# Mutating a helical minibinder against a Mesorhizobium toxin

The target, a Mesorhizobium toxin or one domain of it: MKRALRLRPAARKDIREIWDYTSRTWSRAKANEYVRMLTGSLNVVDVNPGLARPAGIGEAGLRKFVAGSHVLYFHIEPESIDVVRILHGSMDPKLHL

The starting binder, 94 residues long: MLEKHIKELYKLIKRAEAAQKEVKALLDRLKKNPGLLTPEGKKIFKKAFKKLANEFAKVQKQLDKVPDTPDVRRRTTSMQYTAVEALRFLRANQ

Here is the predicted structure of the unmutated complex.
């Protein structure tokens, strides 16, 4: 990944909660695989920034990407991807951004 | 109006799935036959990956216009797993 991946405290908490839920619901192995897919998706965005769409809400310039059952909310900076939140697709993002 | 957006989404998903199938086939061949990891073989694989990413970008854009459904979520998640695996393979073999 050319850009550094940076997770805000809320995004780190989001990942932990996703891992916990997935682990309880299916398995530890499934939780590892799913979280790896979520974070790996940001590597794909780094190489292909066109995959990221304007979020249309939150901080100016915020981008989004749908991965699995979640939406990743982040900024693309010259040297980093700054992950603001990772929200379930069923959530109203206005209430959490 | 919504029906038109859903129809377009499925058209884009089918195109992205065709690109996904090519990436999966090449990835499988390269893993089974490491001798194919020549500069030319890598270039062919990179081109297939970029096509998947481009088609998937169109899917991501269209997702803004339609409600999420389990079928769409399953199919787009499958594409995402493929893209992540393919990029990891490319980086591991550069």
């Amino acid at each position: 990944m050319k850009r550094a991946l940076r997770l805000r405290p809320a995004a780190r908490k989001d990942i932990r909660e996703i891992w916990d839920y997935t682990s309880r619901t299916w398995s530890r192995a499934k939780a590892n695989e799913y979280v790896r897919m979520l974070t790996g998706s940001l590597n794909v965005v780094d190489v292909n920034p066109g995959l990221a769409r304007p979020a249309g809400i939150g901080e100016a310039g915020l981008r989004k990407f749908v991965a699995g059952s979640h939406v990743l909310y982040f900024h693309i900076e010259p040297e980093s991807i700054d992950v603001v939140r990772i929200l379930h697709g069923s959530m109203d993002p206005k209430l959490h951004l | 109006m919504l029906e038109k957006h859903i129809k377009e989404l499925y058209k884009l998903i089918k195109r992205a799935e065709a690109a996904q199938k090519e990436v999966k086939a090449l990835l499988d061949r390269l893993k089974k036959n490491p001798g194919l990891l020549t500069p030319e073989g890598k270039k062919i694989f990179k081109k297939a990956f970029k096509k998947l990413a481009n088609e998937f970008a169109k899917v991501q854009k269209q997702l803004d216009k339609v409600p999420d459904t389990p079928d769409v979520r399953r199919r787009t998640t499958s594409m995402q797993y493929t893209a992540v695996e393919a990029l990891r393979f490319l980086r591991a073999n550069q």

The site combines a helical surface of the toxin, including M37, G40, V44 and L51, with a strand running from K64 to A67 and loops bearing N48, R53, G68 and S69. Binder helix 2 lies over toxin L51, R53 and the strand, while helix 3 spans the helical surface and reaches G68 and S69.

All structures here are models, so every effect on binding is a prediction rather than a measurement. Each design is made from and compared with the reference, the leading sequence at that point. Mutations always belong to the binder.

## 1. K21A

K21A is predicted to be neutral. Neither lysine nor alanine at this helix 1 position engages the toxin, and the starting sequence remains the reference.

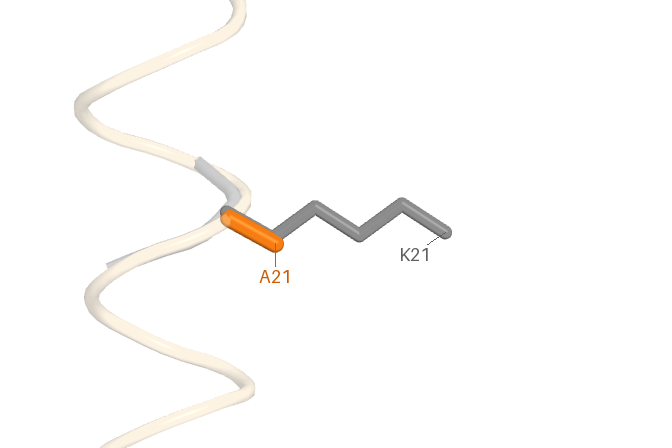
K21A, with the old side chain in gray and the new in orange; target residues, blue in these close-ups, are too distant to appear. Dashes in these pictures mark polar contacts in a single prediction; the description keeps to bonds found in a majority of the models.

## 2. N33D

The calculation is indifferent to N33D. It adds a negative charge to a binder loop that makes no lasting contact with the toxin before or after, and it is not kept.

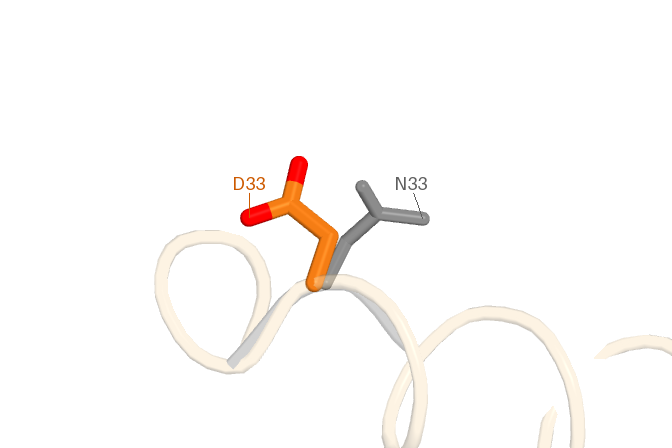
N33D, with no target residue near enough to draw.

## 3. P39K+I44T+D68M

P39K+I44T+D68M is predicted to boost binding. Binder positions 39 and 44, in helix 2, stay clear of the toxin. In the following loop, the binder's D68 has no partner, whereas M68 just grazes toxin V66.

Replacing a charge with a flexible, nonpolar side chain may suit the neighborhood of a valine, but so faint a contact explains little, and no mutation is tested alone. All three enter the reference.

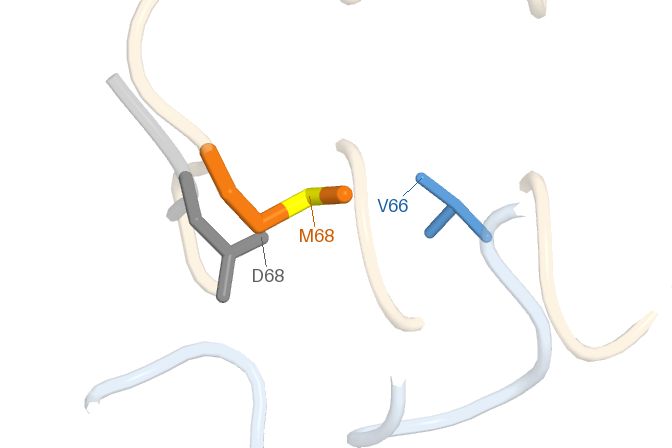
D68M beside target V66.

## 4. R88A

R88A leaves predicted binding about where it was. The helix 3 arginine sits near toxin R36, and alanine removes that pairing of positive charges without adding a contact. Any repulsion is presumably weak, and the reference keeps R88.

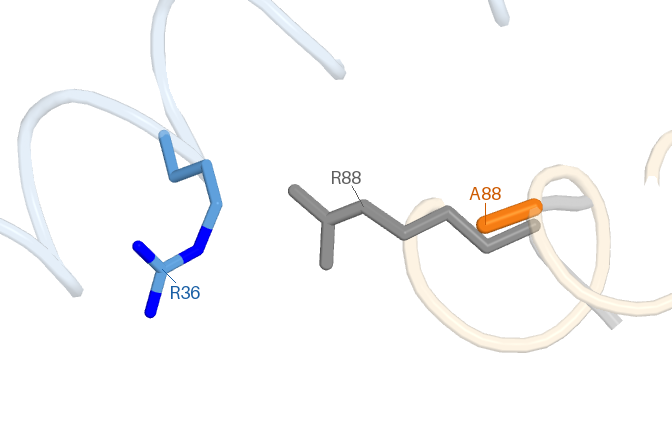
R88A and target R36.

## 5. Q60E

Q60E is predicted to be deleterious. In helix 2, Q60 rests against toxin F65 and V66 and hydrogen-bonds to the V66 backbone; glutamate retains only the F65 contact. Binder L63 also leaves V66, and the salt bridge from binder D64 to toxin K64 disappears. New contacts, including a hydrogen bond from binder Q80 to the V66 backbone, do not compensate.

Glutamine's amide can donate a hydrogen bond to a strand edge, which a carboxylate cannot, and this is a likely reason to retain Q60.

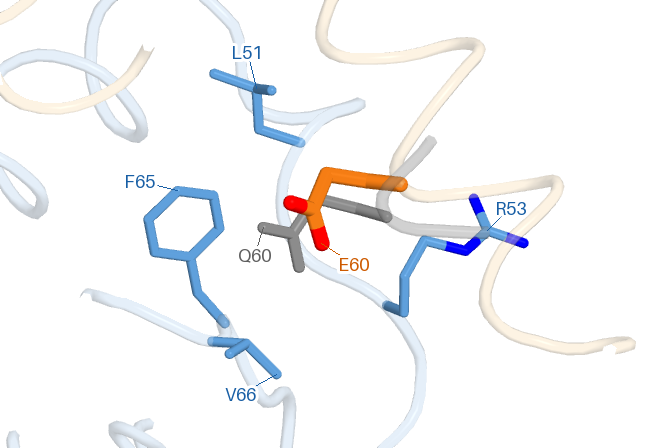
Q60E with target L51, R53, F65 and V66.

## 6. A57K+Y81F+V84L

A57K+Y81F+V84L is strongly disfavored by the calculation. In helix 2, A57 meets toxin L51, but lysine lies against G50 instead. In helix 3, F81 preserves the tyrosine's contacts with toxin E33 and M37, while L84 spreads from G40 onto M37 and V44. Binder R73 and R91 gain hydrogen bonds to toxin S69 and N43.

These added contacts accompany a much poorer design, which is discarded. Larger side chains at 57 or 84 may crowd a close fit, though their effects cannot be separated.

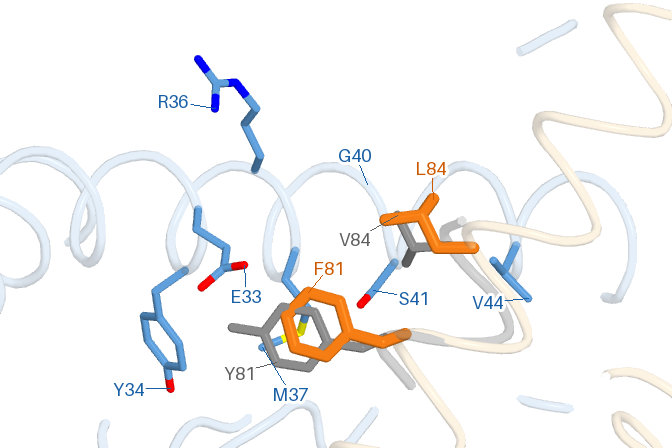
V84L and Y81F with target E33, Y34, R36, M37, G40, S41 and V44.

## 7. L63W+D64Q+V84E

L63W+D64Q+V84E is far inferior by the score. The binder can no longer be placed reliably, so only the old contacts are informative: L63 touches toxin V66, D64 forms salt bridges with toxin R53 and K64, and V84 covers toxin G40.

The design adds bulk at the strand, removes a complementary charge and puts a carboxylate where the toxin has no side chain. Any of these could be responsible, and none is retained.

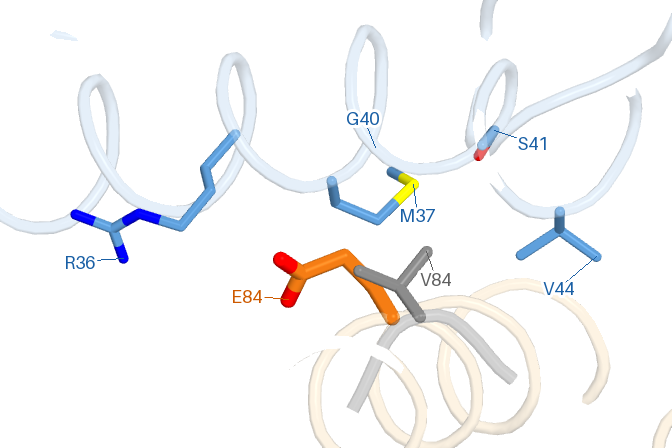
V84E with target R36, M37, G40, S41 and V44.

## 8. F49D+A57T+L63N

F49D+A57T+L63N is predicted to diminish binding sharply. All three lie in helix 2. Aspartate loses the contact F49 makes with toxin V47, asparagine loses that of L63 with V66, and T57 shifts from toxin L51 to G50, as lysine did. Binder Q60 also lets go of V66, hydrogen bond included.

Polar replacements plausibly leave these hydrophobic toxin residues poorly covered. The reference stands.

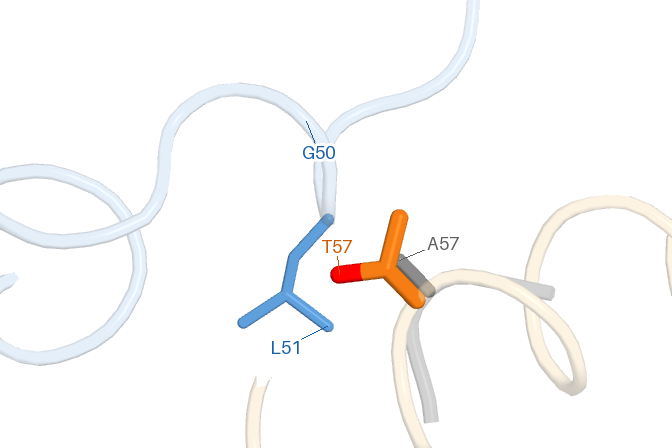
A57T with target G50 and L51.

## 9. F56M

F56M is predicted to be beneficial. The helix 2 phenylalanine sits against toxin L51 and F65, which methionine touches only lightly. Meanwhile, binder Q80 in helix 3 leaves toxin M37 and S41, contacts A67 and hydrogen-bonds to the backbones of V66 and G68.

A slimmer, more flexible side chain may let the helices settle better against the strand. That mechanism is an inference, but the gain belongs to this single mutation, and M56 joins the reference.

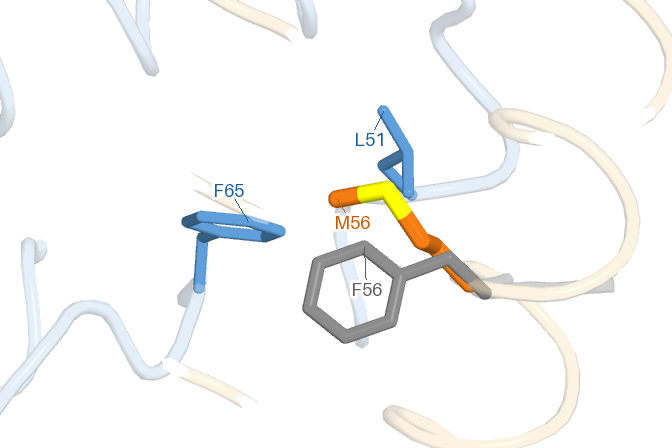
F56M with target L51 and F65.

## 10. R73Y+Q80R+A83N

The calculation heavily disfavors R73Y+Q80R+A83N and finds no dependable arrangement for the complex. In the reference, these helix 3 residues all face the toxin: R73 lies along G68 and S69, Q80 engages the strand, and A83 meets V44.

Arginine may be too long at 80, or asparagine too polar against a valine, but the cause is unresolved. The design is dropped.

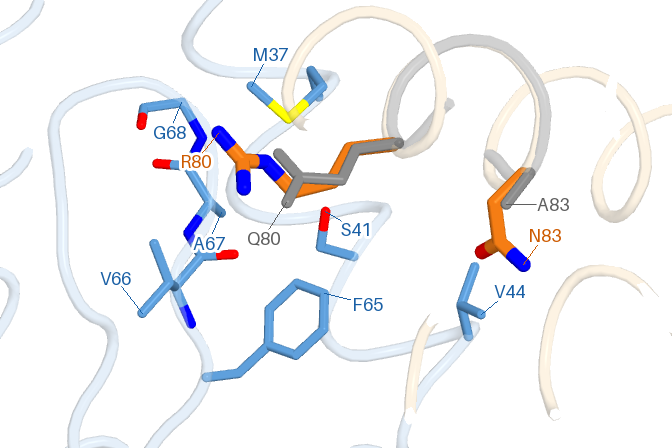
Q80R and A83N, overlaid on the reference pose, with target M37, S41, V44, F65, V66, A67 and G68.

## 11. K61H

K61H is predicted to be neutral. The helix 2 lysine lies against toxin R53 despite their shared charge. Histidine keeps the contact and adds hydrogen bonds to R53 and the toxin's G50 backbone. The chemistry looks more complementary, but these bonds may merely replace bonds to water. K61 stays.

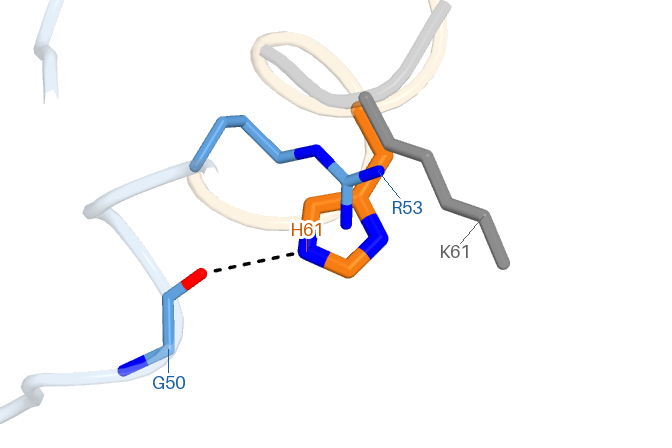
K61H with target G50 and R53.

## 12. K61N+D64E+Q80T

K61N+D64E+Q80T is about level with the reference by the score and is not adopted. N61 hydrogen-bonds to toxin R53. E64 keeps the salt bridge to R53 but only touches toxin K64. T80 gives up the glutamine's backbone hydrogen bonds and A67 contact, lying against toxin M37 and F65.

The Q80 bonds therefore seem dispensable, at least alongside these other mutations.

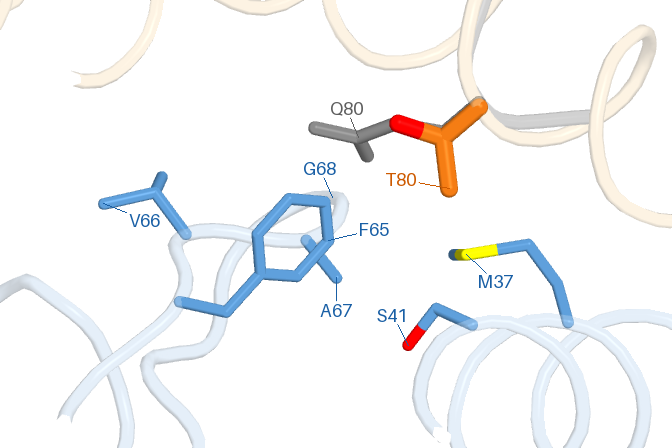
Q80T with target M37, S41, F65, V66, A67 and G68.

## 13. Q60I+L63V+A83L

Q60I+L63V+A83L is predicted to diminish binding. Isoleucine contacts toxin L51, R53 and F65 but cannot supply the glutamine's hydrogen bond to V66. The shorter V63 no longer reaches V66, while L83 meets toxin V44 as alanine did. Binder A57 loses toxin L51, and binder D64 its salt bridge to toxin K64.

As with Q60E, a weakened hold on the strand is a plausible cause, although three mutations share the result. The reference is unchanged.

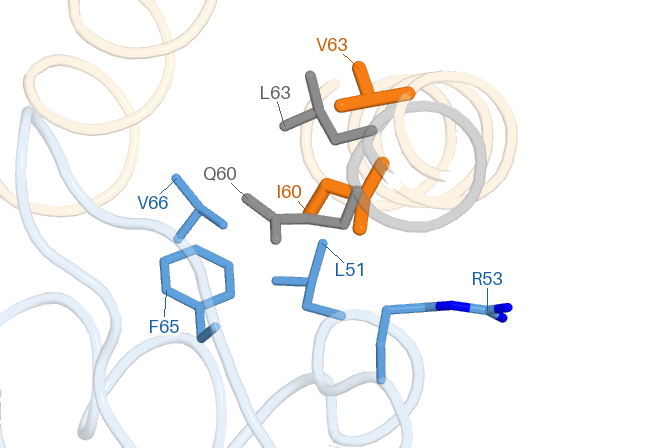
Q60I and L63V with target L51, R53, F65 and V66.

## 14. V84A

V84A has no appreciable effect on predicted binding. Alanine still covers toxin G40, and binder Q80 and Y81 pick up contacts with toxin M37 and Y34. A small side chain appears sufficient opposite this glycine, whereas the larger leucine and glutamate both occur in much poorer designs. V84 is retained.

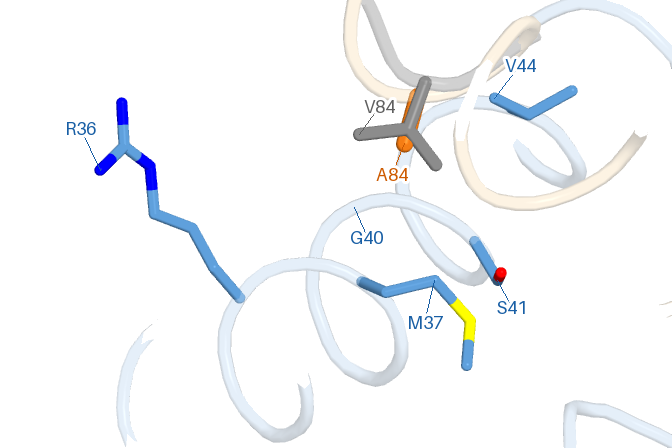
V84A with target R36, M37, G40, S41 and V44.

## 15. L63S+R73H+Y81R

L63S+R73H+Y81R is inferior by the score. Serine loses the leucine's contact with toxin V66, and binder Q60 no longer rests against that valine. H73 hydrogen-bonds to the toxin's G68 backbone but loses S69, while R81 exchanges the tyrosine's M37 contact for a salt bridge with toxin E33.

The new polar interactions may not repay the uncovering of V66, and the mutations are not carried forward.

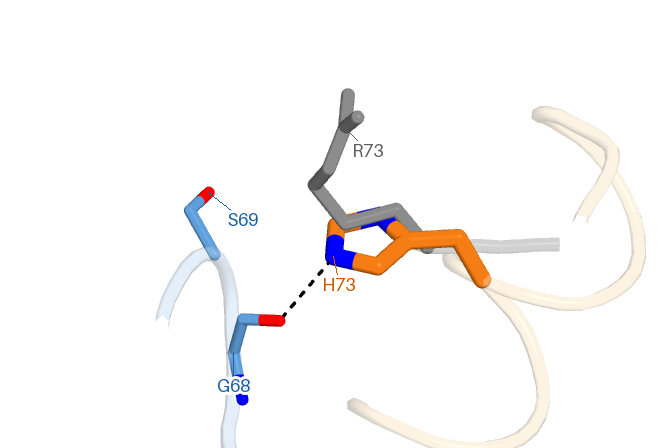
R73H with target G68 and S69.

## 16. Y81A

Y81A is neither favored nor disfavored by the calculation. Alanine only brushes toxin M37, where the tyrosine rests, while binder F49 and M56 gain contacts with toxin V47 and L51. The aromatic ring seems to contribute little overall, and the reference stays as it is.

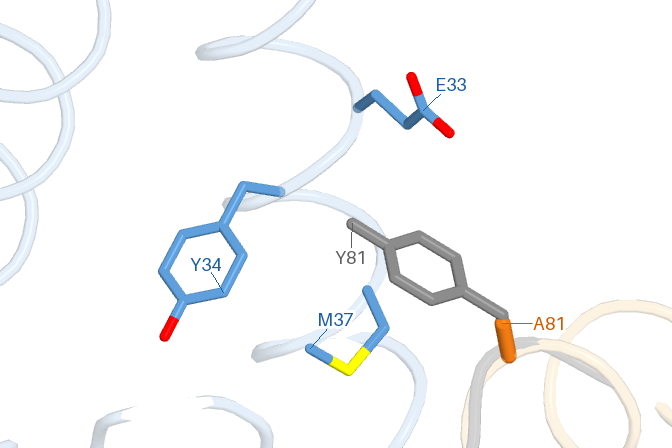
Y81A with target E33, Y34 and M37.

## The final binder and what the toxin wants

The best design is design 9, carrying P39K+I44T+F56M+D68M: MLEKHIKELYKLIKRAEAAQKEVKALLDRLKKNPGLLTKEGKKTFKKAFKKLANEMAKVQKQLDKVPMTPDVRRRTTSMQYTAVEALRFLRANQ

It is far superior to the starting binder by the score, and its interface is modeled with confidence.

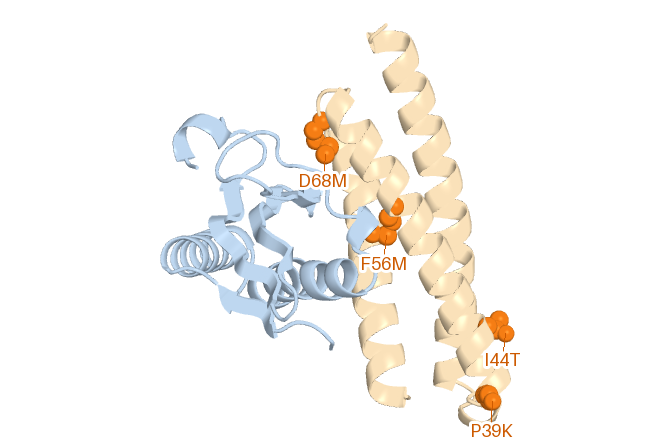
The final complex, with the target in pale blue, the binder in pale orange and the mutated side chains as orange spheres.

The predictions favor a binder that holds the toxin's strand around V66. Glutamine at binder position 60 supplies a backbone hydrogen bond and has the clearest support. Leucine at 63 covers V66, and every design replacing it is poorer, though always with other mutations present. An acidic residue at 64 complements toxin R53, and at 56 methionine is preferred to phenylalanine.

Small side chains appear to suit the close approaches: alanine at 57 against toxin L51, alanine at 83 against V44, and valine or alanine at 84 over G40. Binder R73 lines the toxin's G68 loop, and glutamine or threonine at 80 meets F65. Binder L87 covers toxin N43, V44 and V47, although it is never varied. Positions 61, 81 and 88 tolerate substitution.

The predictions argue against a carboxylate at 60 and, less directly, against bulk at 57 or 84 and polar replacements for the residues covering toxin V47 and V66. Extra hydrogen bonds or salt bridges around the edge of the site do not by themselves promise better predicted binding.